# Tuning a minibinder against a metallo-beta-lactamase domain protein

Target, a metallo-beta-lactamase domain-containing protein from Bacillariophycidae: MRSLARRIPIRGYDVAVQSCGPLGCNLYALTCLATREAAIIDPSFTNPAEYSLLQKYMEGTSVKQILLTHGHPDHVIGVADCAQQWPDATIALHPWEDENYSEACHLGPFFGLNMPEKLPKPTCSLSDGDVIAVGSSIRLRVVHTPGHAPGHVAFVDEQDGSAVIWGGDLLFRGSVGRTDFPNASSEDLLVSLVRLYDLFADESIVLSGHTTPTTLGTEEQFNVFVHKALSMSKKGIVRGAEA

Starting minibinder, 63 residues: SHLSGEEQIREIIAKVKKKLGTLFYKAAKLAYLLEKAGSPQKDIQAAKDIASRALNLKNALPQ

Folding the sequences together gives this model.
Amino acid sequence: MRSLARRIPIRGYDVAVQSCGPLGCNLYALTCLATREAAIIDPSFTNPAEYSLLQKYMEGTSVKQILLTHGHPDHVIGVADCAQQWPDATIALHPWEDENYSEACHLGPFFGLNMPEKLPKPTCSLSDGDVIAVGSSIRLRVVHTPGHAPGHVAFVDEQDGSAVIWGGDLLFRGSVGRTDFPNASSEDLLVSLVRLYDLFADESIVLSGHTTPTTLGTEEQFNVFVHKALSMSKKGIVRGAEA
Amino acid sequence: SHLSGEEQIREIIAKVKKKLGTLFYKAAKLAYLLEKAGSPQKDIQAAKDIASRALNLKNALPQ
Repeated sequence: MRSLARRIPIRGYDVAVQSCGPLGCNLYALTCLATREAAIIDPSFTNPAEYSLLQKYMEGTSVKQILLTHGHPDHVIGVADCAQQWPDATIALHPWEDENYSEACHLGPFFGLNMPEKLPKPTCSLSDGDVIAVGSSIRLRVVHTPGHAPGHVAFVDEQDGSAVIWGGDLLFRGSVGRTDFPNASSEDLLVSLVRLYDLFADESIVLSGHTTPTTLGTEEQFNVFVHKALSMSKKGIVRGAEA
Repeated sequence: SHLSGEEQIREIIAKVKKKLGTLFYKAAKLAYLLEKAGSPQKDIQAAKDIASRALNLKNALPQ
């Protein structure tokens, strides 16, 4: 696990990341410094060595939340192990990901993932606008961002004039989430991108499910998919999400 | 109002990718259901092969 505390303008908690497995899926761990209460976003570890690094980081913490951006195999592969180790932790997923989540264990092997036999049932249904509280310092707004997956969400720490966005597979450095699977929508993805830019300032940091950190401003300048979404919004072809 | 040749190609590629994604999803589910039913290994493997080929073909198409 690598700390991002020096790279992120956050207050009162630590953020650590690990890129896991053959797909390079980013696992994030958030720890409130005052209470030692913690959250895990997308437990993507694929083997005992990767899991050991998370377990070492989480020593002396109380894990309260397992937060899922969506139900694809690489983002949920570690949920069963996490639920067993931290049985009091909430498993939070948007209900429109129930199909993806139910299919993850038999789809994962096609992507080189050694999946568990089954996943535990999510214990919390996420909705747009929900606020997830962990300890005294972690407050994450849930933003519904469909496109890559129908129930895809971002978790957002809102700052004065900017944000830190755990964006899953919405927006990457130089790319966006794929929309070529059956329940994905390229139109919804563009709408979700426009909404993200409407809600948050250019200085906002994006911590994605794959690749490295970026900002909304950087991707606005250099990401052809963001340019497409924002250009279509200016022409009235695509609007930011109104719901 | 008329799609260019390049726009028509991109539109067809997107449609083909979507169909291959659907085939992958259905063939993977078929393999899973055949395994649960205790079906002959050759039938399970055929479904897995269809799923893998569909996924590989989808990933080989241009963006």

The target site centered on a hydrophobic patch of L107, F110, F111 and F181. On one side lay the helical residues E103 and H106, and on the other a loop carrying R178, D180 and P182. The binder met this surface with two helices. All structures here were computed models, and every binding outcome was predicted from them rather than measured.

## Design 1: A51K

The starting binder served as the parent sequence, the best so far, against which mutations were judged. Its A51, in helix 2, rested against target F110. Lysine here was predicted to be highly deleterious. No reliable binding pose emerged, possibly because a long, charged side chain could not fit beside the aromatic ring.

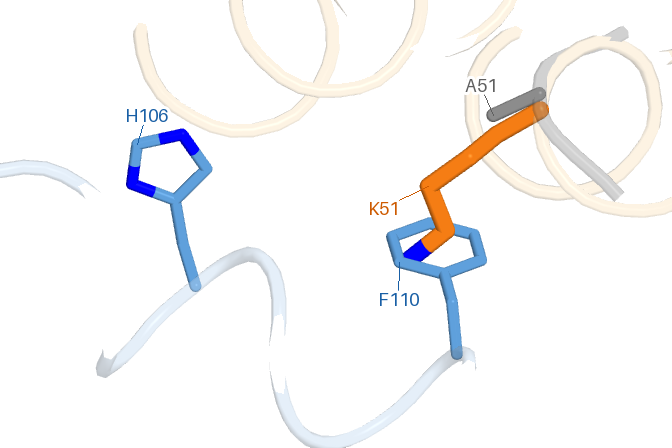
A51K overlaid on the parent's pose, with the old side chain in gray, the new one in orange, and target H106 and F110 in blue. Here and below, any dashes link polar atoms that lie close in one sampled model; only those that persist from model to model count as bonds in the text.

## Design 2: Y32K

Binder Y32, in helix 1, lay against target H106. The change to lysine was predicted to be neutral, and the parent sequence was kept. K32 still touched H106 and formed a salt bridge with target E103, but binder K29 lost its own bridge to E103. One ion pair may simply have replaced another, and new contacts from binder A28 and K48 brought no evident net gain.

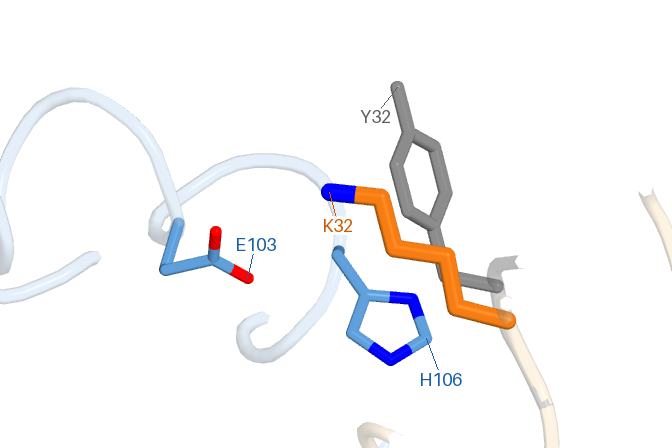
Y32K beside target E103 and H106.

## Design 3: Y32H+N59D

Binder Y32 contacted target H106, while N59 in helix 2 hydrogen-bonded to target R178. Together, the mutations were predicted to boost binding, and this design became the parent sequence. H32 kept the H106 contact, and D59 formed a salt bridge with R178, despite sitting near the like-charged target D180. The new ion pair is a plausible explanation, although neither mutation was tested alone.

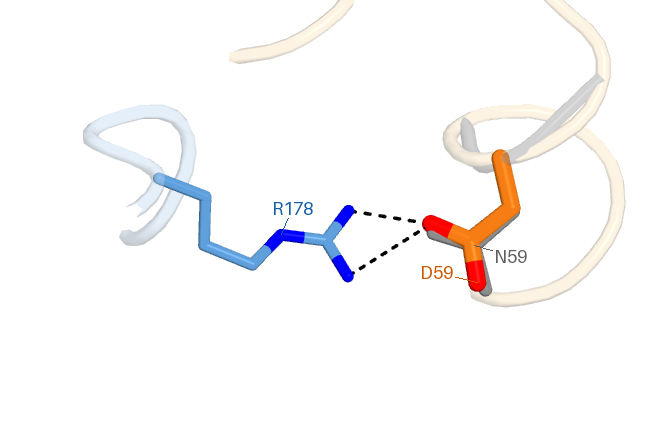
N59D beside target R178.

## Design 4: K58E+D59Q

In helix 2, binder K58 bridged to target D180 and touched F181, close to the positive R178 with which binder D59 paired. Predicted affinity decreased with the double mutation. E58 took over the bridge to R178 but faced the negative D180, and Q59 only grazed target F111 and R178. Moving the acid probably sacrificed more favorable charge pairing than it created.

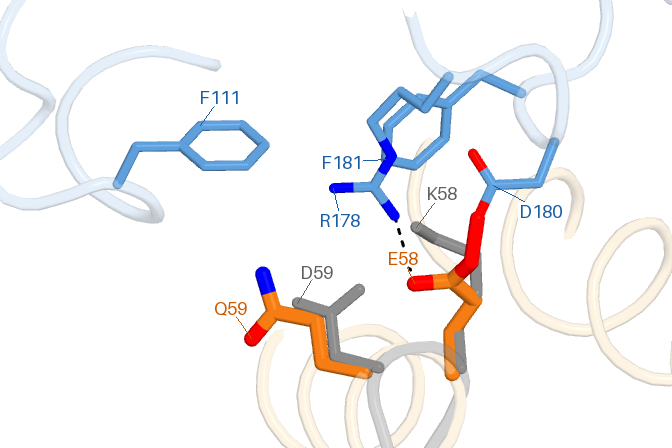
K58E+D59Q with target F111, R178, D180 and F181.

## Design 5: K17R+A28H

In the binder's helix 1, K17 touched target D180 and A28 sat against target F110. This design was predicted to bind far more weakly. R17 kept its contact but approached the like-charged target R178. H28 hydrogen-bonded to target E103 and touched H106, L107 and F110, while binder Y25 lost L107. Crowding, charge repulsion or both may have outweighed the added contacts.

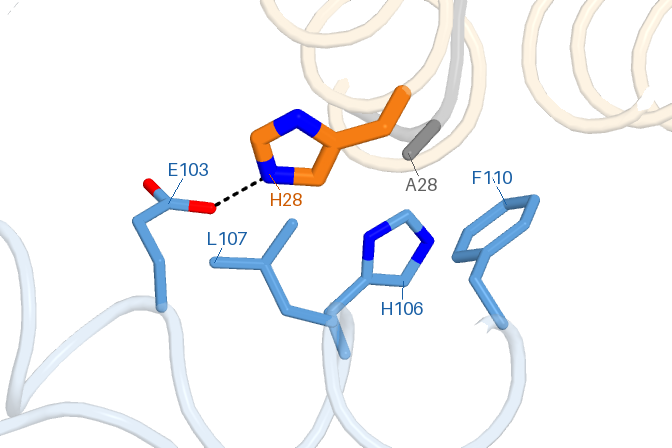
A28H among target E103, H106, L107 and F110.

## Design 6: L55Q

Binder L55, in helix 2, nestled among target F110, F111 and F181. Glutamine was predicted to be severely damaging. Q55 traded that packing for a hydrogen bond to the F110 backbone, and binder K17, K18 and F24 also lost contacts. A polar amide was probably a poor substitute for leucine against these aromatic rings.

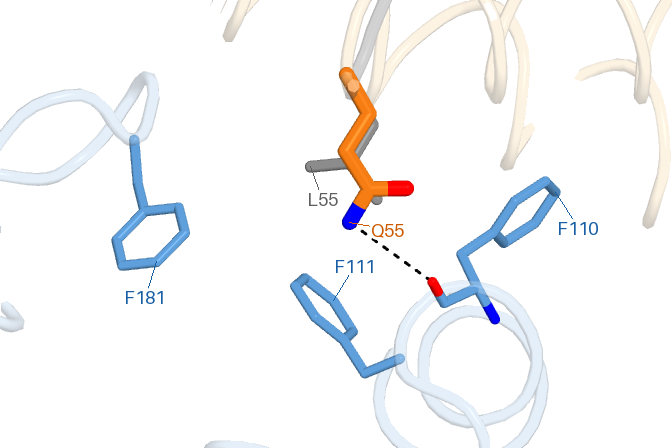
L55Q with target F110, F111 and F181.

## Design 7: L55Y

The same binder leucine, in contact with the target's phenylalanine cluster, was next changed to tyrosine. Predicted affinity decreased sharply. Y55 packed only against target F111, and binder K18 lost its hydrogen bond to the target T179 backbone. The large, rigid ring apparently could not match leucine's fit.

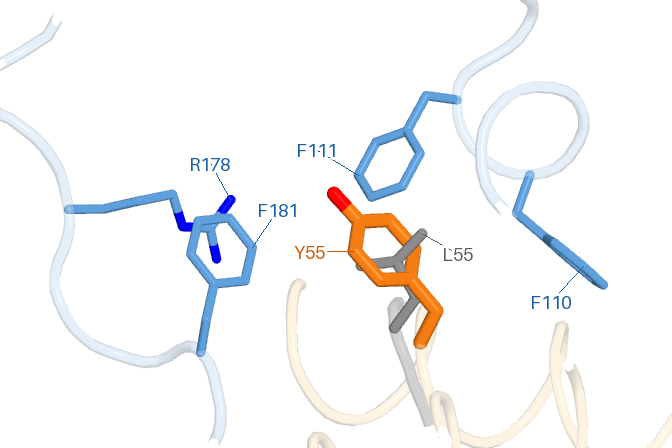
L55Y with target F110, F111, R178 and F181.

## Design 8: K18T+Y25E

In helix 1, binder K18 hydrogen-bonded to the target backbone at T179, F181 and A184, while binder Y25 covered target L107, F181 and P182. The pair of mutations was predicted to diminish binding greatly. T18 made none of those hydrogen bonds, and E25 kept L107 and P182 but lost F181, as did binder F24 and K58. Threonine was probably too short to reach the loop backbone, and glutamate may have suited the nonpolar surface poorly.

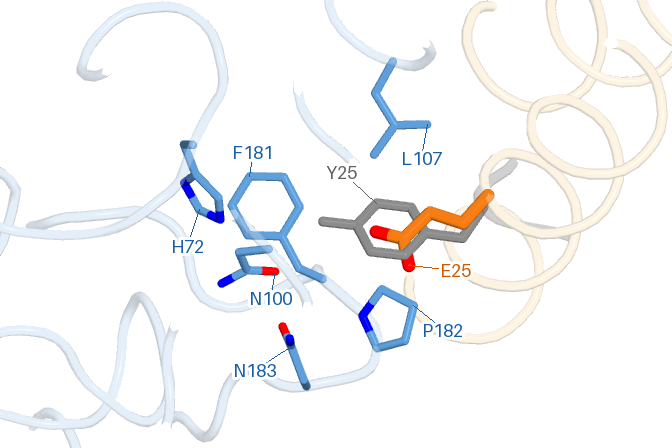
Y25E with nearby target residues, including L107, F181 and P182.

## Design 9: T22S+L55I

Binder T22, in helix 1, only brushed target P182, whereas binder L55 engaged target F110, F111 and F181. The design was predicted to bind more weakly. S22 remained a marginal contact, and I55 kept F111 and F181 but lost F110. Isoleucine branches closer to the backbone than leucine, which may have spoiled the fit, though T22S could also have contributed.

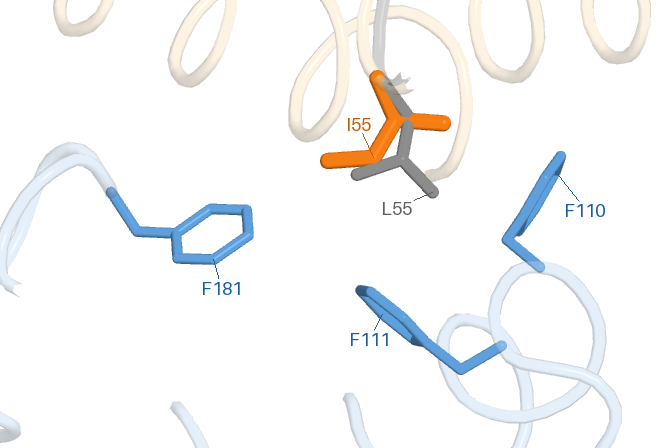
L55I with target F110, F111 and F181.

## Design 10: A28Q

Binder A28 presented just a methyl group to target F110. Glutamine in its place was predicted to be strongly deleterious. The complex could not be modeled with confidence, so no contacts explained the result, but there may have been little room for a longer side chain.

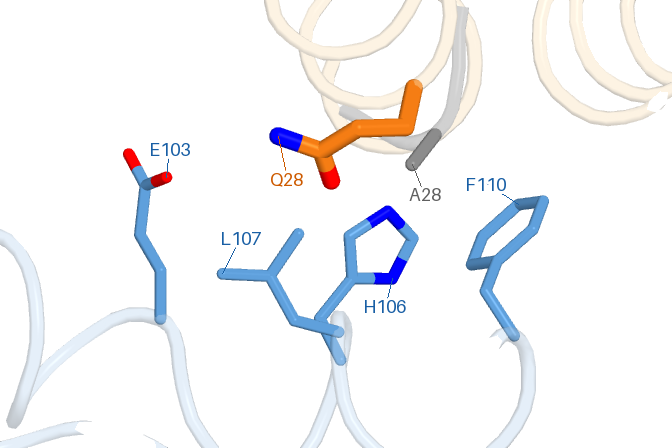
A28Q near target E103, H106, L107 and F110.

## Design 11: A28L+D59E

These mutations lengthened binder A28, which touched target F110, and binder D59, which paired with target R178. Predicted affinity decreased steeply, and no dependable pose was found. The two effects could not be separated, but the histidine, glutamine and leucine variants together suggested that size was the problem at position 28.

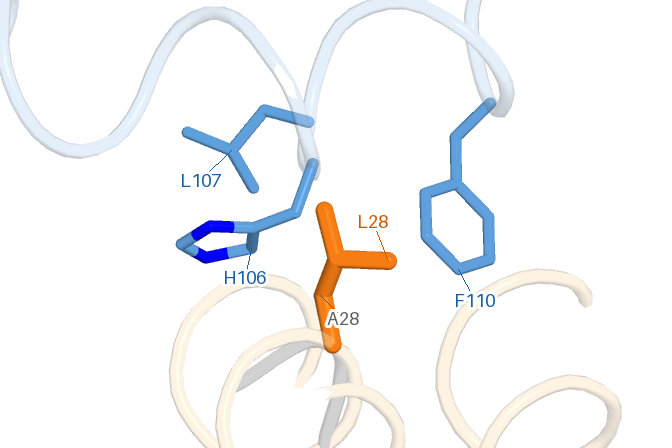
A28L overlaid on the parent's pose, near target H106, L107 and F110.

## Design 12: F24M+K58F

Binder F24, in helix 1, spanned target L107, F110, F111 and F181, and binder K58 bridged to target D180. The combination was predicted to diminish binding. M24 lost F181, as did binder Y25. F58 lay against target R178, D180 and F181, while binder K17 picked up a bridge to D180. Thinner coverage of the hydrophobic patch, or a nonpolar ring amid charges, could account for the loss.

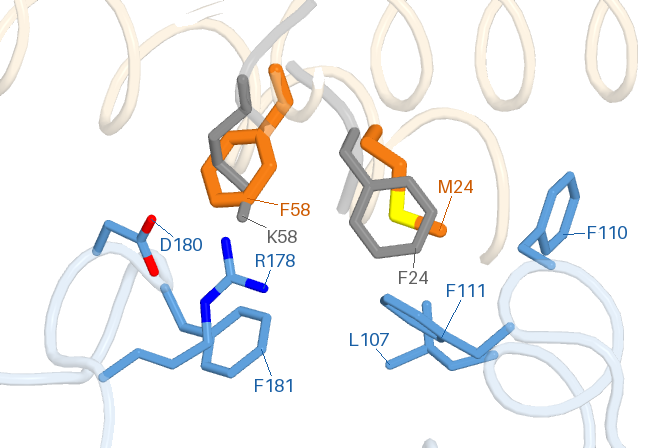
F24M+K58F with target L107, F110, F111, R178, D180 and F181.

## Design 13: F24K+D59E

Binder F24 sat on the target's hydrophobic patch, and binder D59 formed the bridge to target R178. Replacing both was predicted to be very damaging. Modeling gave no trustworthy pose. Burying a lysine charge among aromatic rings was a likely cost, although the longer acid at position 59 may have shared the blame.

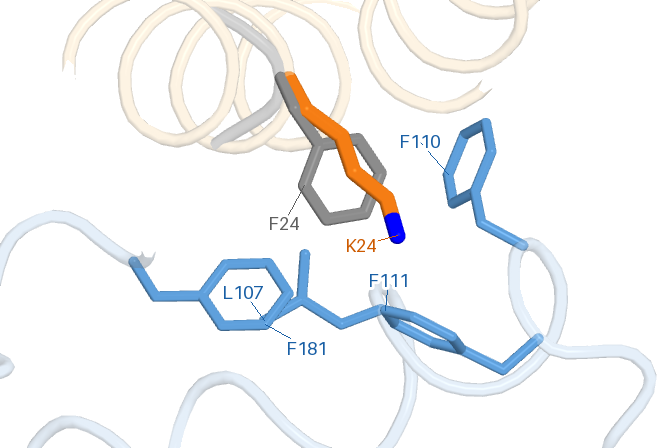
F24K overlaid on the parent's pose, with target L107, F110, F111 and F181.

## Design 14: F24W+L55T

Binder F24 and L55 converged from their two helices on target F110, F111 and F181. The double mutant was predicted to bind much more weakly, and its placement on the target was uncertain. Enlarging one side chain while making its partner smaller and more polar presumably disrupted their joint fit.

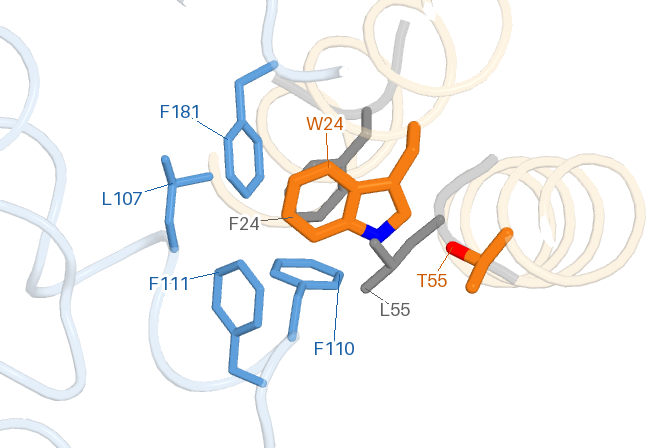
F24W+L55T with target L107, F110, F111 and F181.

## Design 15: K58S

Binder K58 touched target F181 and bridged to D180, with the positive R178 close by. Serine was predicted to be highly beneficial, and this design became the parent sequence. S58 hydrogen-bonded to D180, which binder K17 no longer touched. The binder's terminal Q63 gained hydrogen bonds to target S175 and the V176 backbone, along with packing against F225. A small, uncharged hydroxyl probably relieved repulsion from R178 while still engaging D180, and may have let the binder's tail settle onto the target.

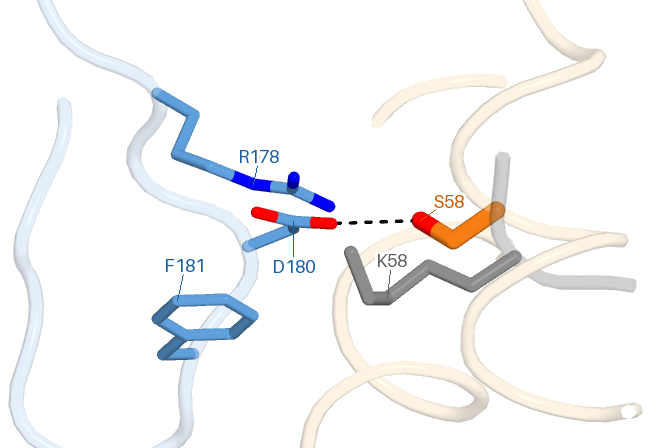
K58S with target R178, D180 and F181.

## Design 16: Y25T+H32S

Binder Y25 lay across target L107, F181 and P182, and binder H32 leaned on target H106. Shrinking both was predicted to be deleterious. S32 still touched H106, but T25 retained only P182. The loss of tyrosine's broad packing surface was a likely cause, though it was not isolated.

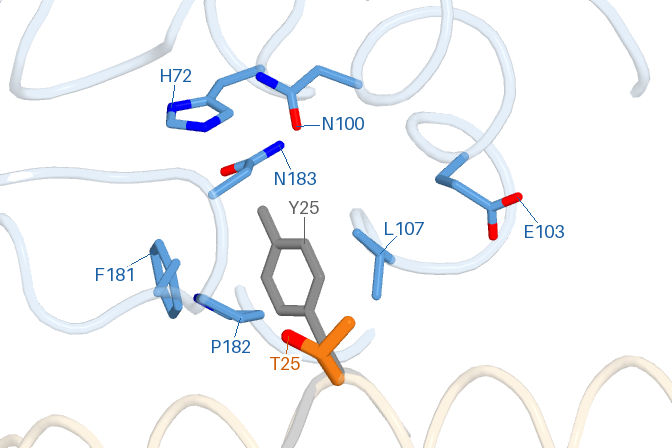
Y25T with surrounding target residues, including L107, F181 and P182.

## Design 17: K18E+K48Y

Binder K18 donated hydrogen bonds to the target backbone at T179, F181 and A184, and K48 in the binder's helix 2 touched target F110. With these mutations, predicted affinity decreased greatly. Y48 preserved the F110 contact, but E18 lost the hydrogen bonds and merely skimmed target D180. A carboxylate cannot donate hydrogen bonds to backbone carbonyls, which made K18E the likelier cause.

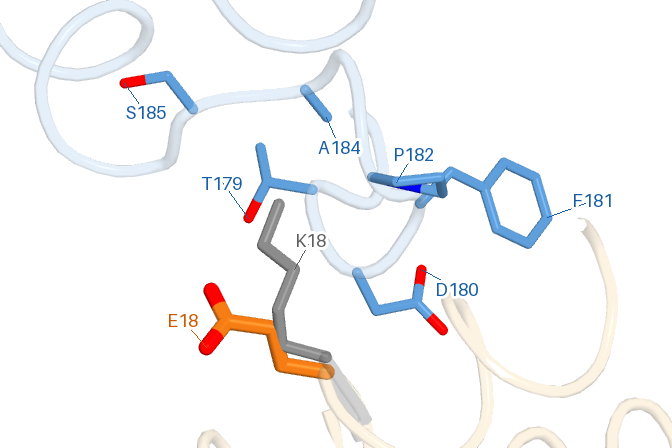
K18E beside target T179, D180, F181, P182, A184 and S185.

## What the predictions favor

The best design overall was design 15, which carried Y32H+K58S+N59D and was predicted to bind far more tightly than the starting binder, with a confidently modeled interface.

Its sequence: SHLSGEEQIREIIAKVKKKLGTLFYKAAKLAHLLEKAGSPQKDIQAAKDIASRALNLSDALPQ

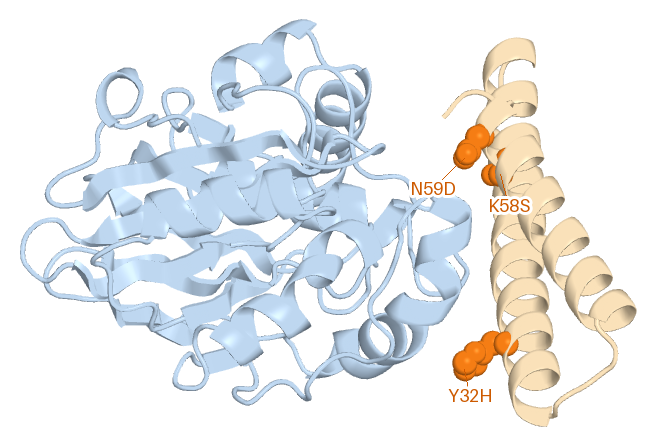
The whole final complex, with the target in pale blue, the binder in pale orange, and side chains that differ from the start as orange spheres.

The predictions favor a closely fitted hydrophobic center, with binder F24 and L55 against the target's phenylalanines and Y25 extending the contact to target P182. Alanine suits binder positions 28 and 51, where target F110 appears to leave little space. Along the target loop, they favor lysine at binder position 18 to reach the backbone, a small polar residue at 58 for target D180, and aspartate at 59 for target R178, with binder Q63 adding contacts nearby. Binder position 32, beside target H106, appears more permissive.

The changes to avoid are bulk at binder positions 28 and 51, polarity or altered shape at 24 and 55, and loss of the lysine at 18 or the aromatic ring at 25. The evidence is most direct for positions 28, 51, 55 and 58, which were each mutated alone, while the preferences at 18, 24, 25 and 59 are inferred from paired mutations.